# Minibinder substitutions against a PH domain-containing protein

The target is a PH (Pleckstrin Homology) domain-containing protein from Gammaproteobacteria.

Target sequence: MAPSSEIKFSVRYGLGEYLGIVKEHAFDTADALRELRGFKRKLSLFFLQSFATVMFLYKSARVGQCDFTINSESVTRQSKSATGSVSWSKVKIIHSYNLGYLIELESGAMPIPYRVLSDIQRDHFLKSSQEI

Starting binder, the first template: EEEEDEEEEEEDEEGDVAELLEAAIELLETFIELLDIIARVFNDEGDGGLKEMVEKLKEFFEEMLEFAKEILKELKEEQ

Modelled complex:
């Protein structure tokens, strides 16, 4: 049995980086948003940012700091409220956005800001995710 | 000094309402997509309360969307 290679890091999400990732993801995946122009687009972005801010405040109060453990088999996230582990086989896509990765699952997602990863850890993350 | 000559045209009252409804439909469709995106990004652990709140808000927007589409259909012709 060979020792497993793991990377570990911690994240305390900031509102601005969370909203930035959500905004990029919305433009990446919502055709309706991309096709809007002018005031309709501004109003839709205002809706997005306002509702995401409320959700962030609700979730941030419950979750706090998240500790990640990533190896070749799974991604594990631990917070003061819960621990969850997700096999790489259940990850649908990993998006590379300006402020971080977004690991997209069937019914959820896990943002990982680049600021918490060293260059070496980022390379290991990309290698571990290559099977997708 | 006014640069713009006004162009007095009879406004088609039904056309103006139809344009407004079409804009509202576009916005509602967009809001529904954005709600799905927000729910996915924030609901990575199966939080039942969060999921239920988003689903109810989507249902509300979907009812409004359907109502707007029915009115638009009646305005464009009818019966």
């Amino acid at each position: 049995m060979a020792p497993s290679s793991e990377i570990k890091f911690s994240v305390r999400y900031g509102l601005g980086e969370y909203l930035g990732i959500v905004k990029e993801h919305a433009f990446d995946t919502a055709d309706a948003l991309r096709e809007l122009r002018g005031f309709k687009r501004k109003l839709s972005l205002f809706f997005l940012q306002s509702f995401a801010t409320v959700m962030f405040l609700y979730k941030s109060a419950r979750v706090g700091q998240c500790d990640f453990t990533i190896n070749s088999e799974s991604v594990t996230r631990q917070s003061k409220s819960a621990t969850g582990s997700v096999s790489w086989s259940k990850v649908k896509i990993i998006h590379s956005y300006n402020l971080g990765y977004l690991i997209e699952l069937e019914s959820g997602a896990m943002p990982i800001p680049y600021r918490v990863l060293s260059d070496i850890q980022r390379d290991h993350f990309l290698k571990s995710s290559q099977e997708i | 000094e006014e640069e713009e000559d006004e162009e007095e045209e009879e406004e088609d009252e039904e056309g103006d309402v139809a344009e407004l409804l079409e804009a509202a439909i576009e916005l509602l469709e967009t809001f529904i997509e954005l709600l799905d995106i927000i729910a996915r990004v924030f609901n990575d652990e199966g939080d039942g309360g969060l999921k239920e709140m988003v689903e109810k808000l989507k249902e509300f927007f979907e009812e409004m969307l359907e109502f707007a589409k029915e009115i638009l259909k009646e305005l464009k012709e009818e019966q």

All structures and changes in binding described here are computed, and none has been measured.

## Along the binder's first helix

Round 1. Could F31M + E33M weaken the interaction with the target?

Prediction: Yes, it likely does. In the binder's first helix, Phe31 rests against target Ser44 and Phe47, whereas Met31 keeps only Phe47. Met33 touches target Ala32, but its side chain cannot replace Glu33's hydrogen bond to that residue's backbone. Either loss could matter.

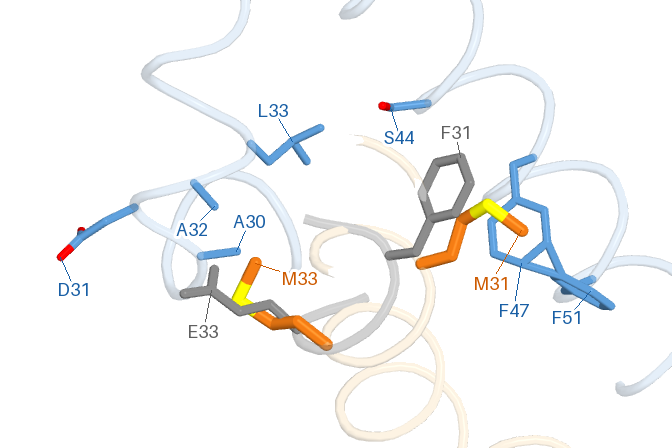
F31M and E33M near target Ala32, Ser44 and Phe47, with old side chains in gray, new ones in orange and target residues in blue. Here and below, any dashes link polar atoms that lie close in one sampled model; the text counts only contacts that most of the models share.

Round 2. What is E26A + F31M + V54Y likely to do to binding?

Prediction: Likely diminish it. Ala26 has no charge to sustain Glu26's salt bridge with target Lys40, and Met31 again misses target Ser44. In the binder's second helix, Tyr54 gives up valine's contact with target Phe51 and finds no lasting partner.

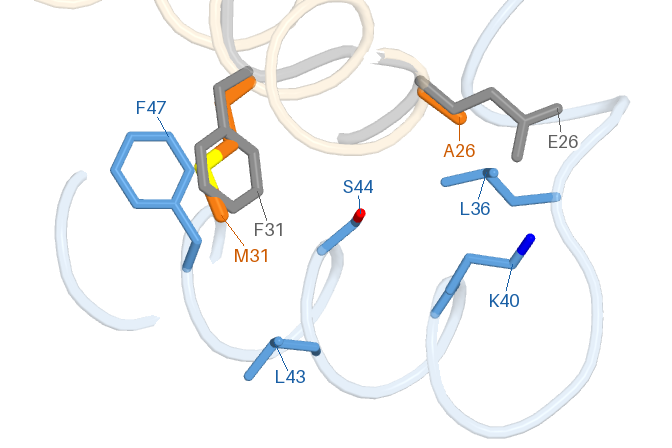
E26A and F31M beside target Leu36, Lys40, Ser44 and Phe47.

Round 3. Would ordering A23E + E26K + R40S give me a better binder?

Prediction: No, a worse one. Binder Glu23 takes over the salt bridge to target Lys40, but Lys26 puts a like charge nearby and only grazes target Leu36. Ser40 keeps the backbone hydrogen bond to target Ala109 while losing arginine's salt bridge to Glu104.

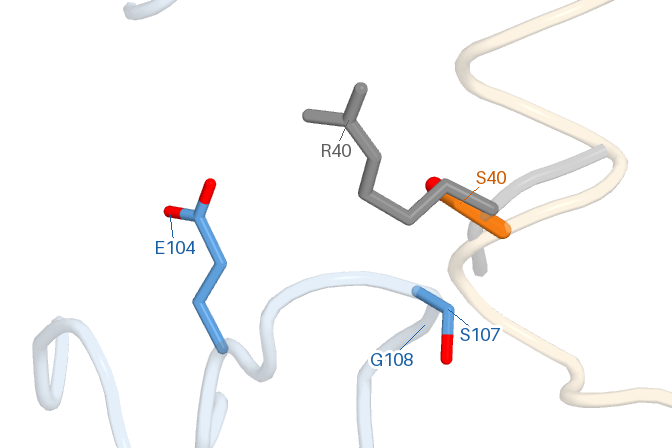
R40S near target Glu104, Ser107 and Gly108.

Round 4. Is E26W + F42Y + E45K worth synthesizing for tighter binding?

Prediction: No, it probably binds far worse. The complex cannot be modelled reliably, so explanations are tentative. Trp26 removes the acid that paired with target Lys40, and Tyr42 adds a hydroxyl where phenylalanine nestled among target Tyr18, Ala52, Met55 and Phe56. Binder Glu45, in the loop, had no stable target contact.

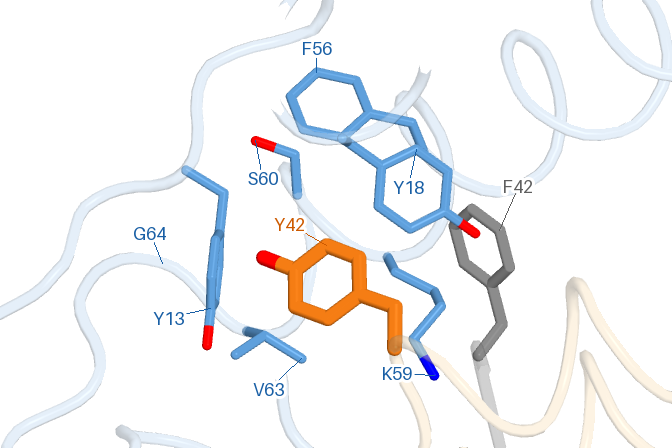
F42Y among target Tyr18, Phe56 and Lys59.

Round 5. Does E26F + F31M help or harm binding?

Prediction: It harms it greatly, and no dependable binding arrangement emerges. Earlier variants with F31M fared less badly, which casts suspicion on Phe26, a bulky ring replacing the charged partner of target Lys40.

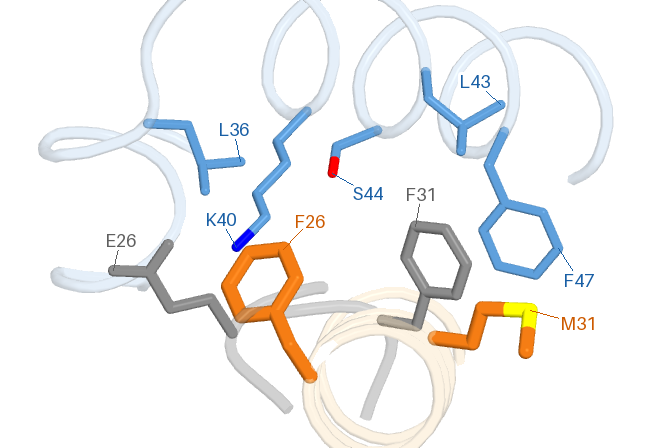
E26F and F31M near target Leu36, Lys40 and Phe47.

## Polar contacts on the target's flanks

Round 6. Could E26N + E33R weaken the interaction?

Prediction: Yes, probably. Asn26 trades the salt bridge with target Lys40 for a hydrogen bond, usually a weaker attraction. Arg33 settles nowhere on the target, abandoning Ala30 and the Ala32 backbone.

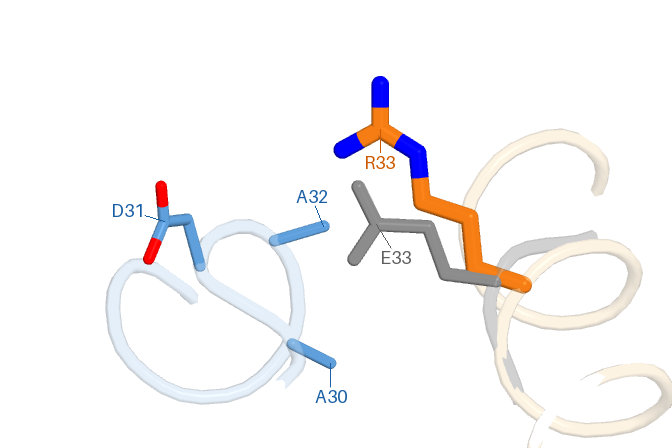
E33R beside target Ala30, Asp31 and Ala32.

Round 7. What is E33Q + R40V likely to do to binding?

Prediction: Likely enhance it, so this becomes the template. Gln33 hydrogen-bonds to the backbone of target Asp31 as well as Ala32, and its neutral amide may be more welcome than an acid beside Asp31. Val40 surrenders the salt bridge to target Glu104 but lies against Gly108 and retains the backbone bond to Ala109. The gain could come from either substitution or both.

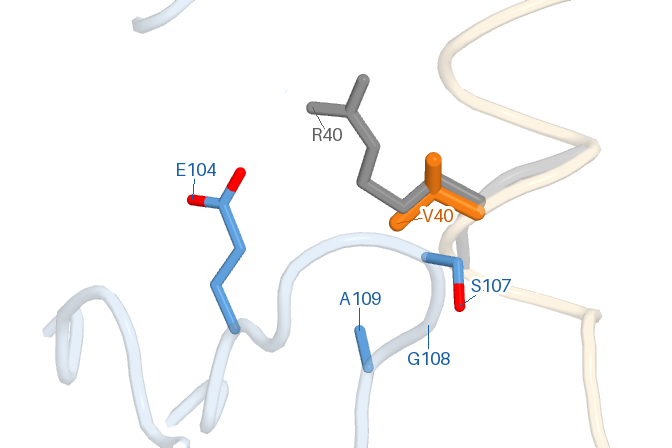
R40V near target Glu104, Gly108 and Ala109.

Round 8. Would ordering F31T + Q33E + L50M give me a better binder?

Prediction: No, a weaker one. The small Thr31 touches target Phe51 instead of Ser44 and Phe47, and binder Leu34, Leu35 and Phe61 also lose Phe47, suggesting that the ring at 31 organizes this cluster. Glu33 bonds to the target backbone only at Asp31. Met50 keeps leucine's partners, target Met55, Tyr58 and Lys59.

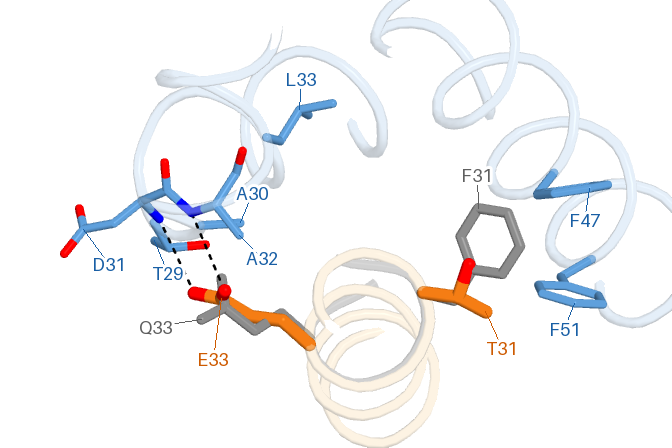
F31T and Q33E near target Asp31, Ala32, Phe47 and Phe51.

## The hydrophobic face and adjoining loop

Round 9. Is L34D + V41I worth synthesizing for tighter binding?

Prediction: No, it probably binds much worse, with no trustworthy model of the complex. Binder Leu34 sat against target Ser44, Phe47 and Leu48, where burying aspartate's charge would be costly. Ile41 is a milder change, though it might crowd valine's neighbors, target Tyr18 and Val22.

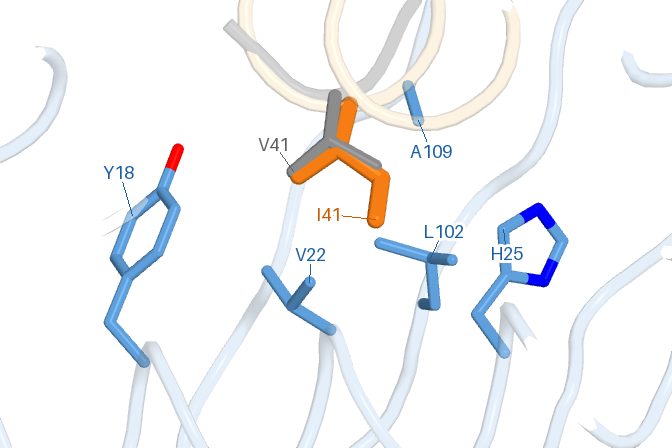
V41I near target Tyr18, Val22 and His25.

Round 10. Does T30M + D47H help or harm binding?

Prediction: It harms it. Met30 touches target Ala32, Leu33 and Leu36 as threonine did, but binder Gln33 loses its hydrogen bonds to the target backbone, perhaps displaced by the longer neighbor. In the binder's loop, His47 forfeits aspartate's salt bridge with target Arg62.

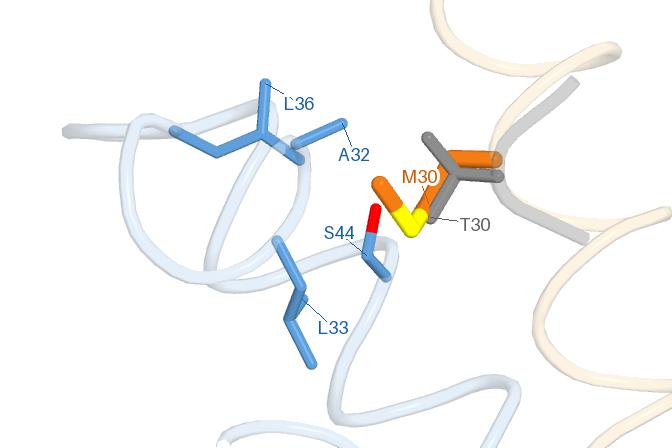
T30M against target Ala32, Leu33 and Leu36.

Round 11. Could I38L + F42L weaken the interaction?

Prediction: Yes, that is likely. Leu38 keeps isoleucine's partners and adds target Ala52. Leu42, however, loses target Ala52, Phe56 and the backbone bond to Lys59, while binder Val41 loses its hydrogen bond to target Tyr18. Leucine may be too small to replace the ring at 42.

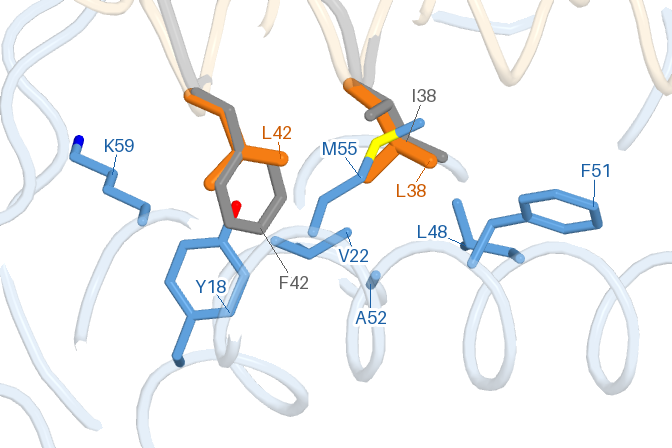
I38L and F42L among target Tyr18, Leu48, Ala52 and Met55.

Round 12. What is L27D + Q33R + D44Q likely to do to binding?

Prediction: Likely diminish it sharply, leaving the binder's placement uncertain. Asp27 puts a charge where leucine lay against target Lys40 and Leu43. Arg33 replaces the amide that held the target backbone, and Gln44 removes the loop charge paired with target Arg77. Any of these could contribute.

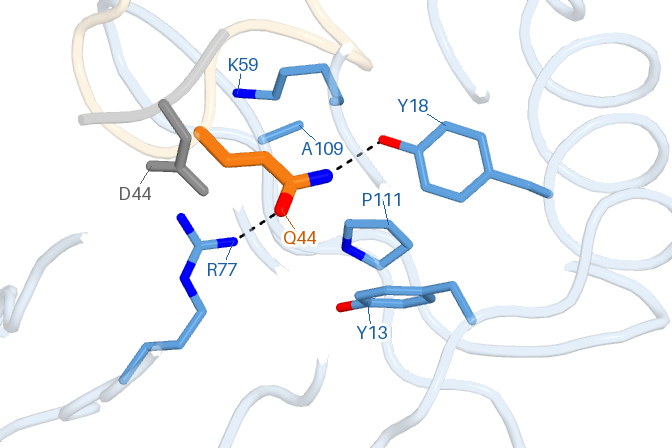
D44Q near target Lys59 and Arg77.

## Around target Phe47, Phe51 and Met55

Round 13. Would ordering A23G + L27F + L57M give me a better binder?

Prediction: No, a far worse one. Phe27 leaves target Lys40 for Phe47, while binder Leu34 and Leu35 lose Phe47, as though the new ring crowds them out. Gly23 skims target Lys40 as alanine did, but may destabilize the binder's helix. Met57 preserves the contact with target Phe51.

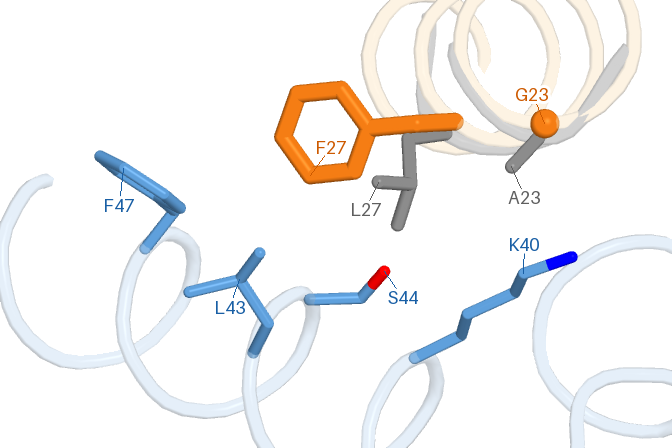
A23G and L27F near target Lys40, Leu43 and Phe47.

Round 14. Is I37V + I38L worth synthesizing for tighter binding?

Prediction: Yes, likely worth it, and it becomes the template. The smaller Val37 still meets target Ala26. Leu38 exchanges target Phe51 for Ala52 while keeping Leu48 and Met55. A snugger fit is plausible, though the contacts hardly explain the gain. Leu38's presence here points to F42L as the likelier problem in round 11.

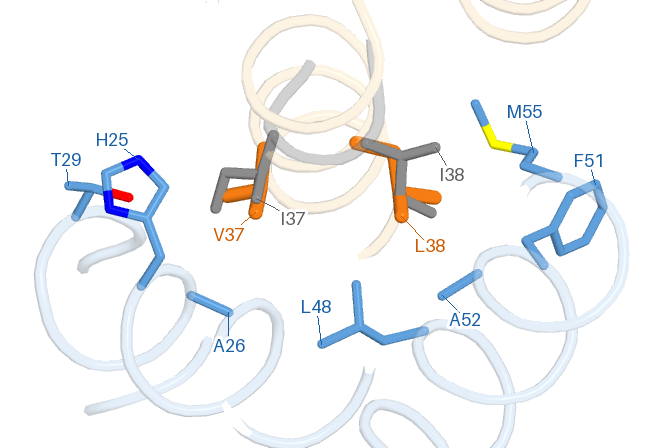
I37V and I38L near target Ala26, Leu48, Ala52 and Met55.

Round 15. Does L38Y + F61M help or harm binding?

Prediction: It harms it severely. Tyr38 keeps leucine's partners, reaches target Phe51 and hydrogen-bonds to the target's Leu48 backbone. Met61 still touches target Phe47. These contacts do not account for the drop, although tyrosine may be too bulky and methionine may pack less well than a ring.

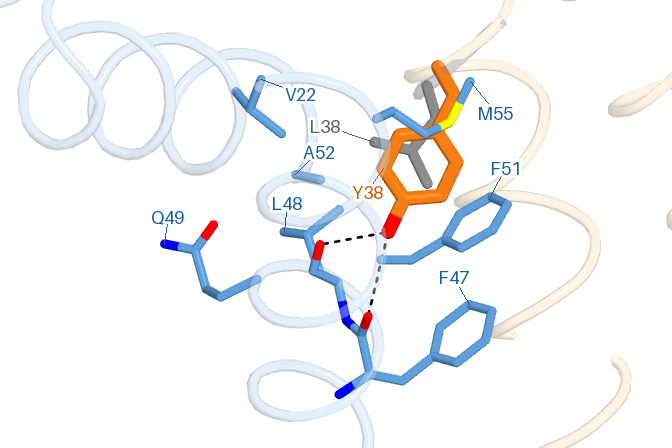
L38Y among target Leu48, Phe51, Ala52 and Met55.

Round 16. Could N43H + L57N + F67K weaken the interaction?

Prediction: Unlikely; it should strengthen it, and these substitutions are kept. In the binder's loop, His43 retains asparagine's hydrogen bond to the target Ser107 backbone, rests on Gly108 and bonds through its own backbone to Lys59. Asn57 still touches target Phe51, and position 67 makes no lasting target contact before or after. Binder Leu35 and Leu38 regain Phe51, while Asp44 loses its salt bridges to target Lys59 and Arg77. No substitution can be credited alone.

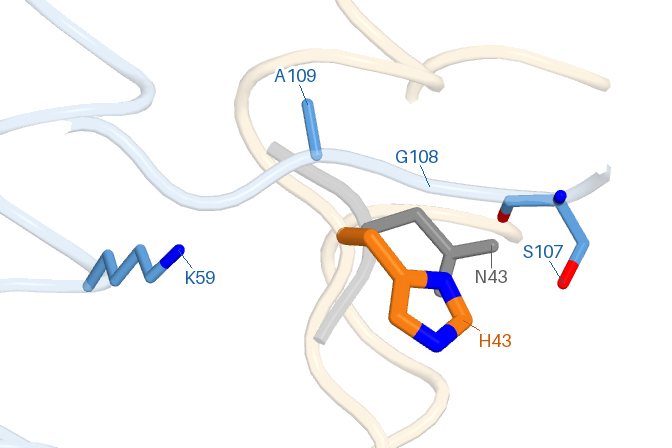
N43H near target Lys59, Ser107 and Gly108.

## What this target wants from a binder

The best design carries E33Q + I37V + I38L + R40V + N43H + L57N + F67K. It is predicted to bind far better than the starting design, with a confidently modelled interface.

Final sequence: EEEEDEEEEEEDEEGDVAELLEAAIELLETFIQLLDVLAVVFHDEGDGGLKEMVEKNKEFFEEMLEKAKEILKELKEEQ

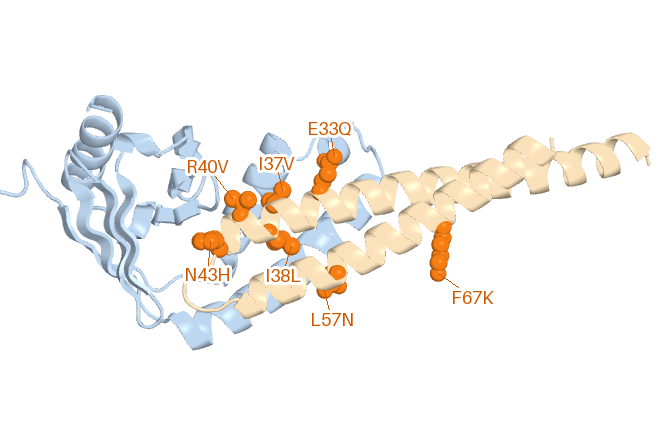
The whole final complex, with the target in pale blue, the binder in pale orange and side chains that differ from the start as orange spheres.

Because substitutions came in groups, preferences at single positions are inferences. The predictions favor a hydrophobic stripe of binder Leu27, Phe31, Leu34, Leu35, Leu38 and Phe42 along the target helix running from Lys40 to Phe56. Rings appear to suit 31 and 42, and leucine suits 27, 34 and 38. Compact side chains fit at 30, 37, 40 and 41, while Leu50 and Phe61 add cover from the second helix.

At the edges, the predictions favor binder Glu26 opposite target Lys40, a neutral amide at 33 for the target's Asp31 and Ala32 backbone, and Asp47 opposite target Arg62. Binder Val40 and His43 provide hydrogen bonds to the target backbone at Ala109 and Ser107.

They disfavor acids at binder positions 27 and 34, added rings at 26, 27 and 38, arginine at 33, and replacing Phe31 or Phe42. Extra contacts alone do not promise tighter predicted binding, so each side chain needs to fit without displacing its neighbors.